Interviewer: The target is a DUF952 domain-containing protein from Streptomyces: MIFHVVPLDDWLLAPDRPYSPRVLAEDGFIPCTADEQHALAVADTRFRAAVGPVMALMIDEQRLDARVRWEPAPLIYGRVNRSAVAGMLEVRRDAEGRALALALWS

The starting design is an antibody Fv: VH: EVQLLESGPELVRLGASVKVSCKASGYTFTFVLMYWVKQSHGKSLEWIGYILTYNDRTSYNQKFKGKATLTVDKSSSTAFMHLNSLTSEDSAVYYCARGSNRLIIALIFEYWGQGTSVTVSS VL: DIVMTQAAPSVPVTPGESVSISCRSSKSLHEEDEPDQLYWFLQRPGQSPQLLIYRASDRYSGVPDRFSGSGSGTAFTLRISKVEAEDVGVYYCMQNHEDPLTFGGGTKLDVK

Here is the predicted structure of the unmutated complex.
């Protein structure tokens, strides 16, 4: 299980297509984390100003069409087929946008 | 089980408008990608557009921009398609369709409504 | 727009035989390291379409093993082995590679 932090609105931009964030086009890969703690840290450092819900996607590497390389954090070299997402966690944030916890999205 | 119940057949005059409904039951309406599809006289299917129930975001086939308007009413779990300025070319069966995944839109067109026949008469 | 072409409007078949239904796209549906976004639907007489195949070759839940999808790029095939009387209807391919989503014209399976 690897994790990717994304604003919900960005995940939903082209919801009937494989997920293709801007960073994939710019950098050639999608940065992920190996665990929830590092995902929470990414949310806290990079998504404080995000408007609306911020999610940590739970991605099953075995269901991914795209190749994953560990350098040392996991990097997805291609679009994410949405069927590879096993679940979502909501980043619980305070009024300043600080990431406090990950909770199952319900 | 997810069920989509569309409104009944419509007989309408040239130049009029019609509103077709698609009521969803069985599961949460929050993260539904609801598609609308036109089928002319037992012929090919045409994608009209979709609406994402979470934020009312729509995407339209350019052919149907200005003709069709997609909306949702979350409180009644109902999607709507409004067709304006009807001509004989608008006579068709109209389907709604969706996937079952409430959080992850991994598969589309899993569930279809029964279809609504719209007949435009002069 | 990607034009989806099903060259045969009708295919006659005898129960127990196998049949193949062809679908061609005017543009490649291929992306590197990804399955092609090609769907197959069956519409039985008087019914709504129902999903059979997605991602060119993945069977939808509950679809019998006698249905299989194959092909890539611009050429796709739905194969029905050991056709049954209940397989009668019109078969449509559809692409979800790019907007607008487009359907083939349909191939009627005429079960004798």
């Amino acid at each position: 299980m690897i994790f990717h932090v994304v604003p919900l609105d960005d995940w939903l931009l082209a919801p009937d297509r494989p997920y293709s964030p801007r960073v994939l086009a710019e950098d050639g890969f999608i940065p992920c984390t190996a665990d929830e703690q590092h995902a929470l840290a990414v949310a806290d450092t990079r998504f404080r100003a995000a408007v609306g819900p911020v999610m940590a996607l739970m991605i099953d590497e075995q269901r991914l069409d795209a190749r994953v390389r560990w350098e040392p954090a996991p990097l997805i070299y291609g679009r994410v087929n949405r069927s590879a997402v096993a679940g979502m966690l909501e980043v619980r944030r305070d009024a300043e946008g600080r990431a406090l916890a990950l909770a199952l999205w319900s | 089980e997810v069920q989509l119940l569309e409104s009944g057949p419509e007989l309408v005059r040239l130049g009029a408008s019609v509103k077709v409904s698609c009521k969803a039951s069985g599961y949460t309406f929050t993260f539904v990608l609801m598609y609308w599809v036109k089928q002319s006289h037992g012929k090919s299917l045409e994608w009209i557009g979709y609406i994402l129930t979470y934020n009312d975001r729509t995407s339209y086939n350019q052919k149907f921009k200005g003709k069709a308007t997609l909306t949702v009413d979350k409180s009644s779990s109902t999607a709507f398609m409004h067709l304006n300025s009807l001509t004989s070319e608008d006579s068709a069966v109209y389907y709604c369709a969706r996937g079952s995944n409430r959080l992850i839109i991994a598969l589309i067109f899993e569930y279809w409504g029964q279809g609504t026949s719209v007949t435009v008469s002069s | 727009d990607i034009v989806m072409t099903q060259a045969a409007p009708s295919v006659p078949v005898t129960p127990g035989e196998s049949v193949s239904i062809s679908c061609r796209s005017s543009k490649s549906l291929h992306e590197e390291d990804e399955p092609d976004q090609l769907y197959w639907f069956l519409q039985r007489p008087g019914q709504s379409p129902q999903l059979l195949i997605y991602r060119a070759s993945d069977r939808y839940s509950g679809v019998p093993d006698r249905f299989s999808g194959s092909g890539s790029g611009t050429a796709f095939t739905l194969r029905i082995s050991k056709v049954e009387a209940e397989d009668v209807g019109v078969y449509y391919c559809m692409q979800n590679h790019e907007d607008p989503l487009t359907f083939g014209g349909g191939t009627k399976l005429d079960v004798k």

How does it sit?

Designer: Its heavy chain covers the target's helical Leu8 and Leu12, the following loop at Pro15 and Asp16, and Trp105, while CDR-H3 also reaches target Arg82, Ser83 and Val85. The light chain makes salt bridges to target Arg17, Asp65 and Arg79. Numbering is sequential along each chain, and binder residues are marked heavy or light. All structures and binding changes here are computed, not measured in a laboratory.

Interviewer: What happens with heavy Leu52→Ile and heavy Ile108→Leu together?

Designer: The original residues touch target Leu12 and Asp16, respectively. Computed binding stays about the same, so the starting design stands. Heavy Ile52 adds target Pro15 and heavy Leu108 still meets Asp16, but heavy Arg57 loses its hydrogen bond to the target Leu12 backbone. Gain and loss may cancel.

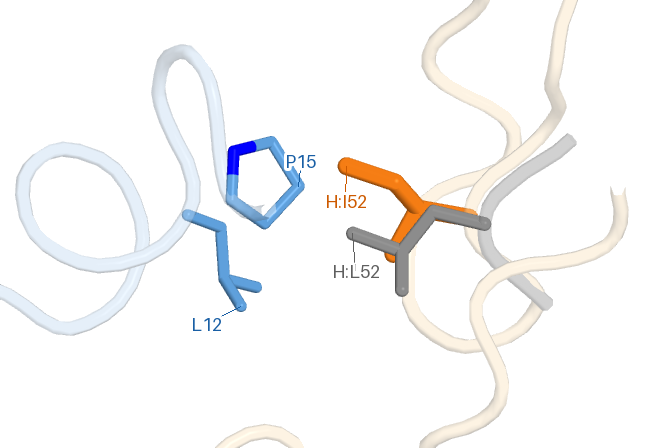
Heavy Leu52→Ile beside target Leu12 and Pro15, with the old side chain gray, the new one orange and target residues blue. Each close-up shows one of several predicted models, with close polar atoms joined by dashes; the discussion ignores those that don't recur across predictions.

Interviewer: And heavy Phe31→Tyr?

Designer: This CDR-H1 phenylalanine rests against target Trp105. The mutation is predicted to strengthen binding and is carried forward. Tyrosine keeps the aromatic contact, while heavy Leu103 gains target Leu8 and Leu12. No hydrogen bond to the target appears for the new hydroxyl, so the benefit may come indirectly, through better seating of CDR-H3.

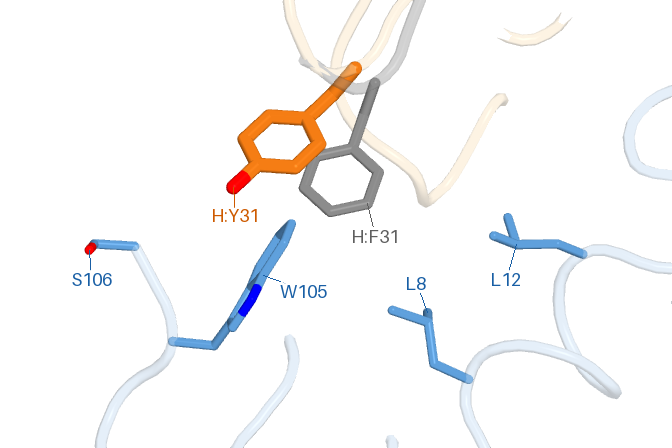
Heavy Phe31→Tyr with target Leu8, Leu12, Trp105 and Ser106.

Interviewer: What about light Pro35→Lys with light Tyr60→Lys?

Designer: The proline, in CDR-L1, touches target Asp65; the tyrosine, in CDR-L2, has no lasting contact. This mutant scores above the best design so far, and both mutations stay. Light Lys35 adds a backbone hydrogen bond to Asp65, light Lys60 remains unengaged, and light Arg55 gains target Asn81. Replacing proline frees a backbone amide, and positive charge may suit the nearby aspartate, but neither mutation can be credited alone.

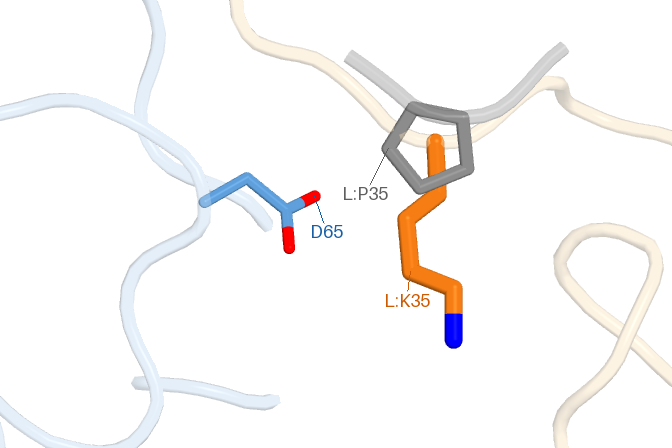
Light Pro35→Lys beside target Asp65.

Interviewer: How does light Asp99→Gly fare?

Designer: This CDR-L3 aspartate forms a salt bridge with target Arg17 but lies near the like charge of target Asp16. Computed binding goes down, so aspartate stays. Glycine only grazes Arg17, suggesting that the bridge outweighs any repulsion, though glycine may also loosen the loop.

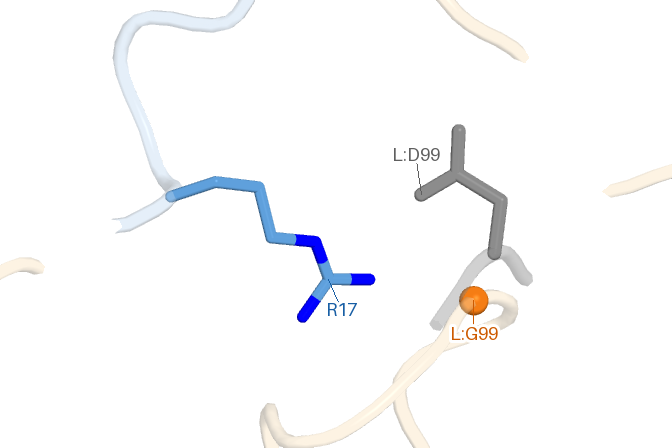
Light Asp99→Gly beside target Arg17.

Interviewer: And nearby, light His97→Leu?

Designer: Histidine makes only a glancing contact with target Arg17. The mutation is predicted to weaken binding and is dropped. Leucine's contact is just as faint, so the contacts don't explain the result.

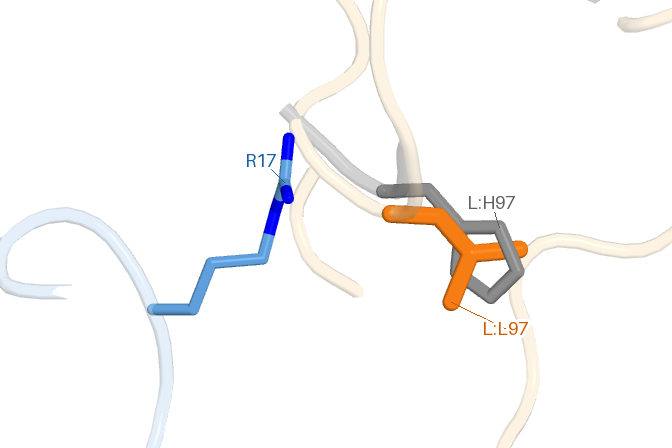
Light His97→Leu beside target Arg17.

Interviewer: What does heavy Arg102→Val do in CDR-H3?

Designer: At this stage the arginine hydrogen-bonds to the backbone of target Ser106. The modelled interaction gets much weaker, and arginine is retained. Valine meets target Leu12 and Pro15 instead. Heavy Tyr35 loses its hydrogen bond to target Asp16, and heavy Tyr50 and Leu103 lose target Pro15 and Leu8, respectively. Such scattered losses suggest that the binder shifts.

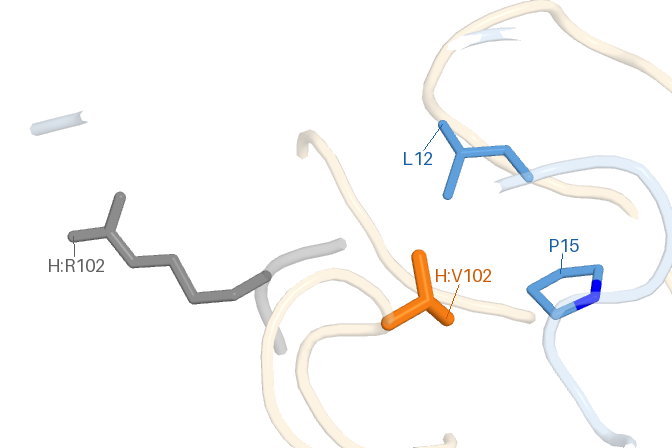
Heavy Arg102→Val near target Leu12 and Pro15, with the old binder laid onto the new pose.

Interviewer: What about light Glu34→Phe?

Designer: The glutamate lies against target Arg79 and forms a salt bridge with it. Predicted binding is essentially unchanged, so the mutation isn't kept. Phenylalanine spreads across target Pro18, Asp65 and Arg79, perhaps making up for the lost charge pair with broader contact.

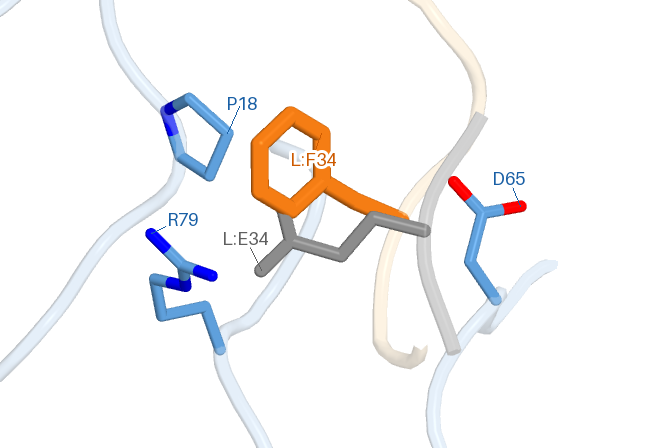
Light Glu34→Phe among target Pro18, Asp65 and Arg79.

Interviewer: And heavy Tyr50→Ser?

Designer: This CDR-H2 ring leans on target Pro15. The mutant scores about level with the best design so far, which stands. Serine makes no stable contact, so the ring's contribution seems modest, possibly because heavy Leu33 also covers that proline.

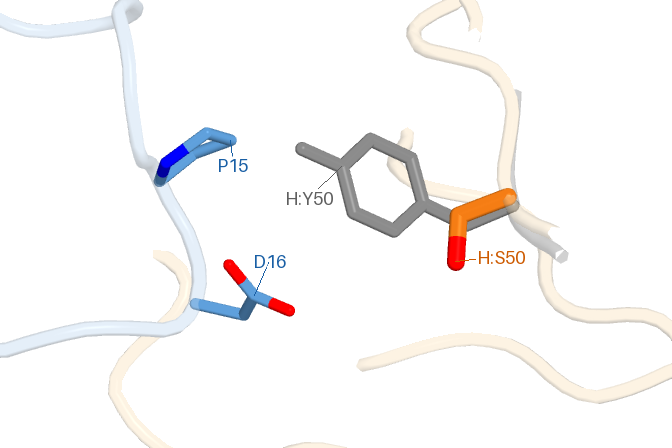
Heavy Tyr50→Ser near target Pro15 and Asp16.

Interviewer: What follows from light Arg55→Lys?

Designer: The arginine, in CDR-L2, makes a salt bridge to target Asp65 and touches target Asn81. The mutation is predicted to impair binding and is discarded. Lysine gives up both for a hydrogen bond to target Ser83. Positive charge alone seems insufficient; arginine's reach and forked tip probably matter.

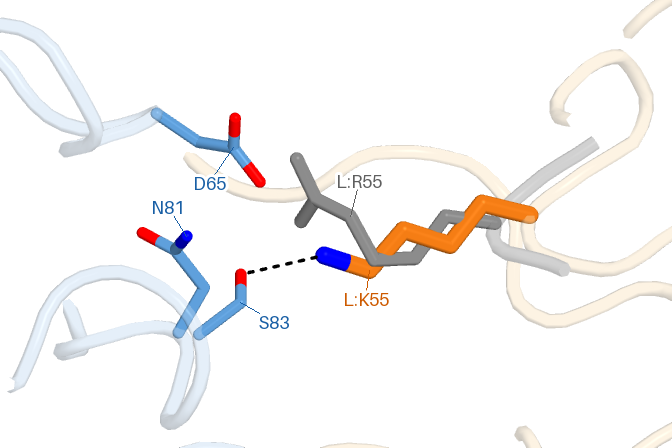
Light Arg55→Lys with target Asp65, Asn81 and Ser83.

Interviewer: On the other chain, what about heavy Asn55→Arg?

Designer: This CDR-H2 asparagine has no consistent partner on the target. Computed binding goes up, and the mutation is carried forward. Arginine forms a salt bridge with target Asp9, neighbouring heavy Tyr54 gains a hydrogen bond to the same aspartate, and heavy Tyr31 reaches target Leu8. The long, positive side chain apparently recruits an acidic residue beside the helix's hydrophobic patch.

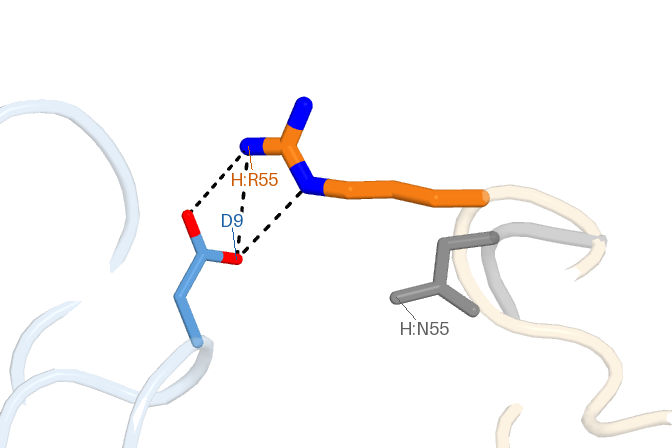
Heavy Asn55→Arg beside target Asp9.

Interviewer: How does heavy Arg102→Val behave in this background?

Designer: Here the arginine lies against target Trp105. The mutant scores below the best design so far and is set aside. Valine finds no lasting contact, heavy Leu103 loses target Leu8 and Leu12, and heavy Ile104 loses target Met88. Arginine may help position its hydrophobic neighbours.

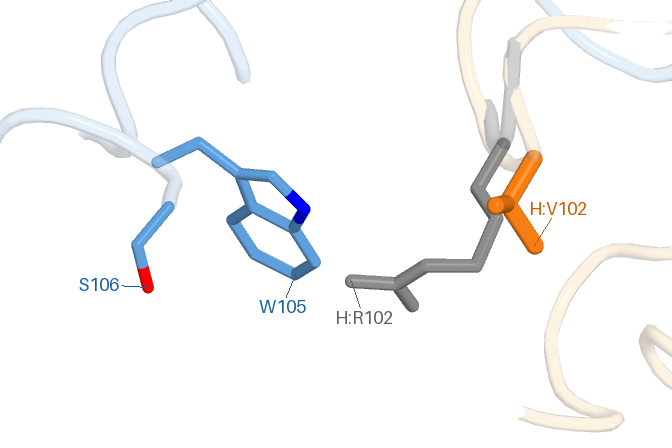
Heavy Arg102→Val with target Trp105 and Ser106.

Interviewer: And light Arg55→Ser?

Designer: That arginine still pairs with target Asp65 and touches target Asn81. Computed binding goes down sharply, so it stays. Serine holds on to nothing on the target. Together with the lysine mutant, this suggests that the salt bridge is an important anchor.

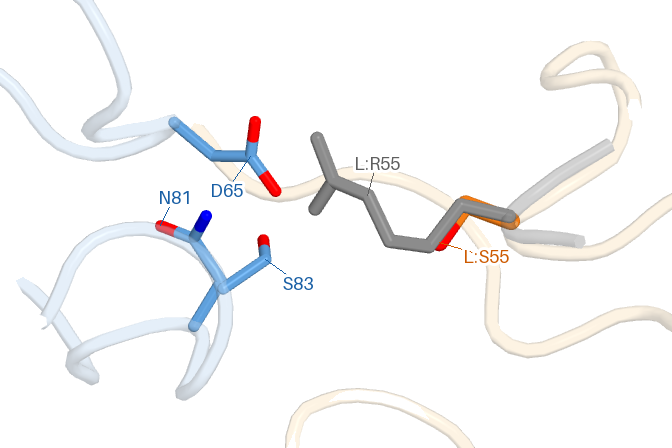
Light Arg55→Ser with target Asp65, Asn81 and Ser83.

Interviewer: What about heavy Arg102→Val combined with heavy Leu103→Met?

Designer: The arginine touches target Trp105. The leucine nestles among target Leu8, Leu12, Met88 and Trp105, with a backbone hydrogen bond to target Trp11. The pair is predicted to weaken binding greatly, and neither is kept. Methionine retains the hydrophobic partners but lacks the hydrogen bond, while valine meets target Leu12 and Pro15. The loop probably sits differently, but valine alone already lowers predicted binding, and methionine's own effect is uncertain.

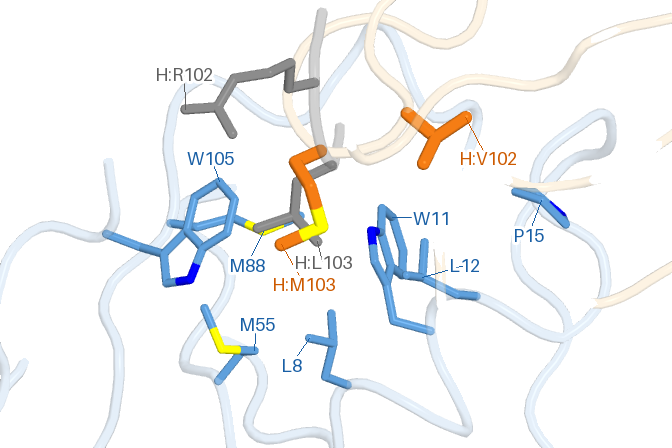
Heavy Arg102→Val and Leu103→Met with target Leu8, Trp11, Leu12, Pro15, Met88 and Trp105.

Interviewer: What does light Glu34→Phe do with heavy Arg55 present?

Designer: The glutamate still bridges to target Arg79. The modelled interaction holds about steady, and glutamate remains. Phenylalanine again touches target Pro18, Asp65 and Arg79. Light Glu31 takes over the salt bridge, while heavy Tyr35 loses its hydrogen bond to target Asp16, plausibly an even trade overall.

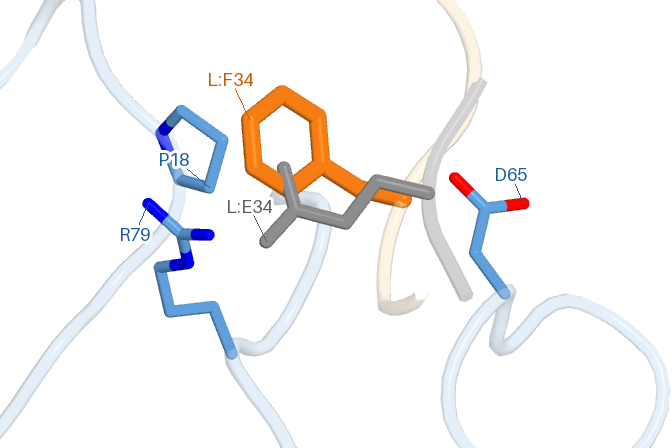
Light Glu34→Phe with target Pro18, Asp65 and Arg79.

Interviewer: And light Glu98→Asp?

Designer: This glutamate only brushes target Arg17. Computed binding hardly moves, and the mutation isn't adopted. Aspartate keeps the charge and the marginal contact, which probably explains why.

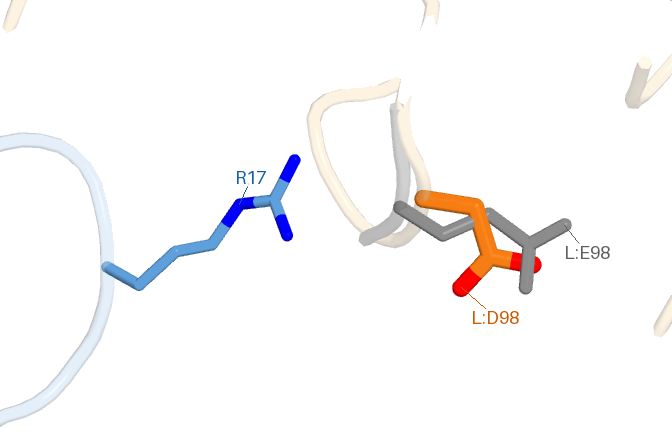
Light Glu98→Asp beside target Arg17.

Interviewer: How about heavy Ile104→Thr?

Designer: The isoleucine covers target Val85 and the strand residues Gly87 and Met88. The modelled interaction gets weaker, so isoleucine stays. Threonine keeps only Val85, and is likely too small and polar to cover this nonpolar patch.

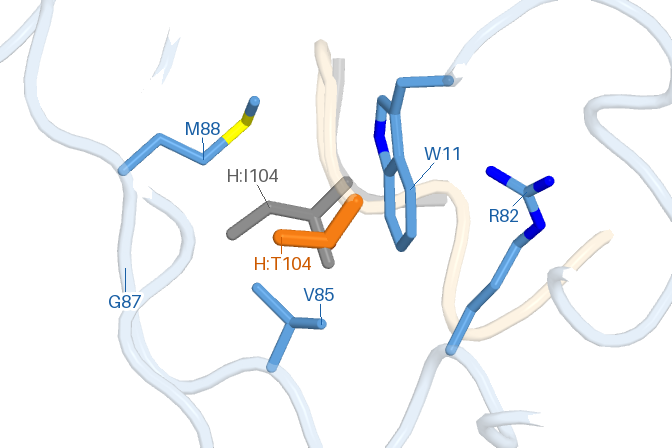
Heavy Ile104→Thr with target Trp11, Arg82, Val85, Gly87 and Met88.

Interviewer: Which design is best overall?

Designer: The one carrying heavy Phe31→Tyr and Asn55→Arg with light Pro35→Lys and Tyr60→Lys. It scores far above the start, and its interface is predicted with confidence.

Its sequence is: VH: EVQLLESGPELVRLGASVKVSCKASGYTFTYVLMYWVKQSHGKSLEWIGYILTYRDRTSYNQKFKGKATLTVDKSSSTAFMHLNSLTSEDSAVYYCARGSNRLIIALIFEYWGQGTSVTVSS VL: DIVMTQAAPSVPVTPGESVSISCRSSKSLHEEDEKDQLYWFLQRPGQSPQLLIYRASDRKSGVPDRFSGSGSGTAFTLRISKVEAEDVGVYYCMQNHEDPLTFGGGTKLDVK

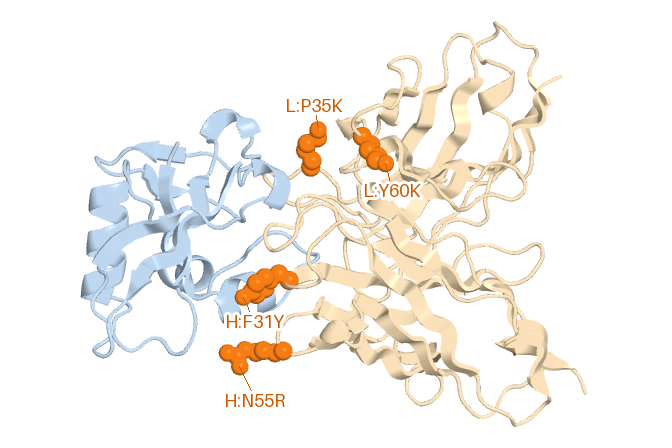
The final complex, with the target pale blue, the binder pale orange and side chains that differ from the start as orange spheres.

Interviewer: So what does this target want from a binder?

Designer: The predictions favor a hydrophobic centre: tyrosine at heavy 31 and leucine at heavy 103 against the target's Leu8, Leu12 and Trp105 patch, and isoleucine at heavy 104 over target Val85, Gly87 and Met88. Arginine at heavy 102 seems to support that arrangement.

Around it, they favor matched charges: arginine at heavy 55 for target Asp9, arginine at light 55 for target Asp65, and aspartate at light 99 for target Arg17. The lysines at light 35 and 60 are supported only as a pair. Heavy 50, light 34 and light 98 tolerate the replacements tried, without gain.

They argue against valine at heavy 102, a small polar residue at heavy 104, glycine at light 99, leucine at light 97, and replacing light Arg55, even with lysine.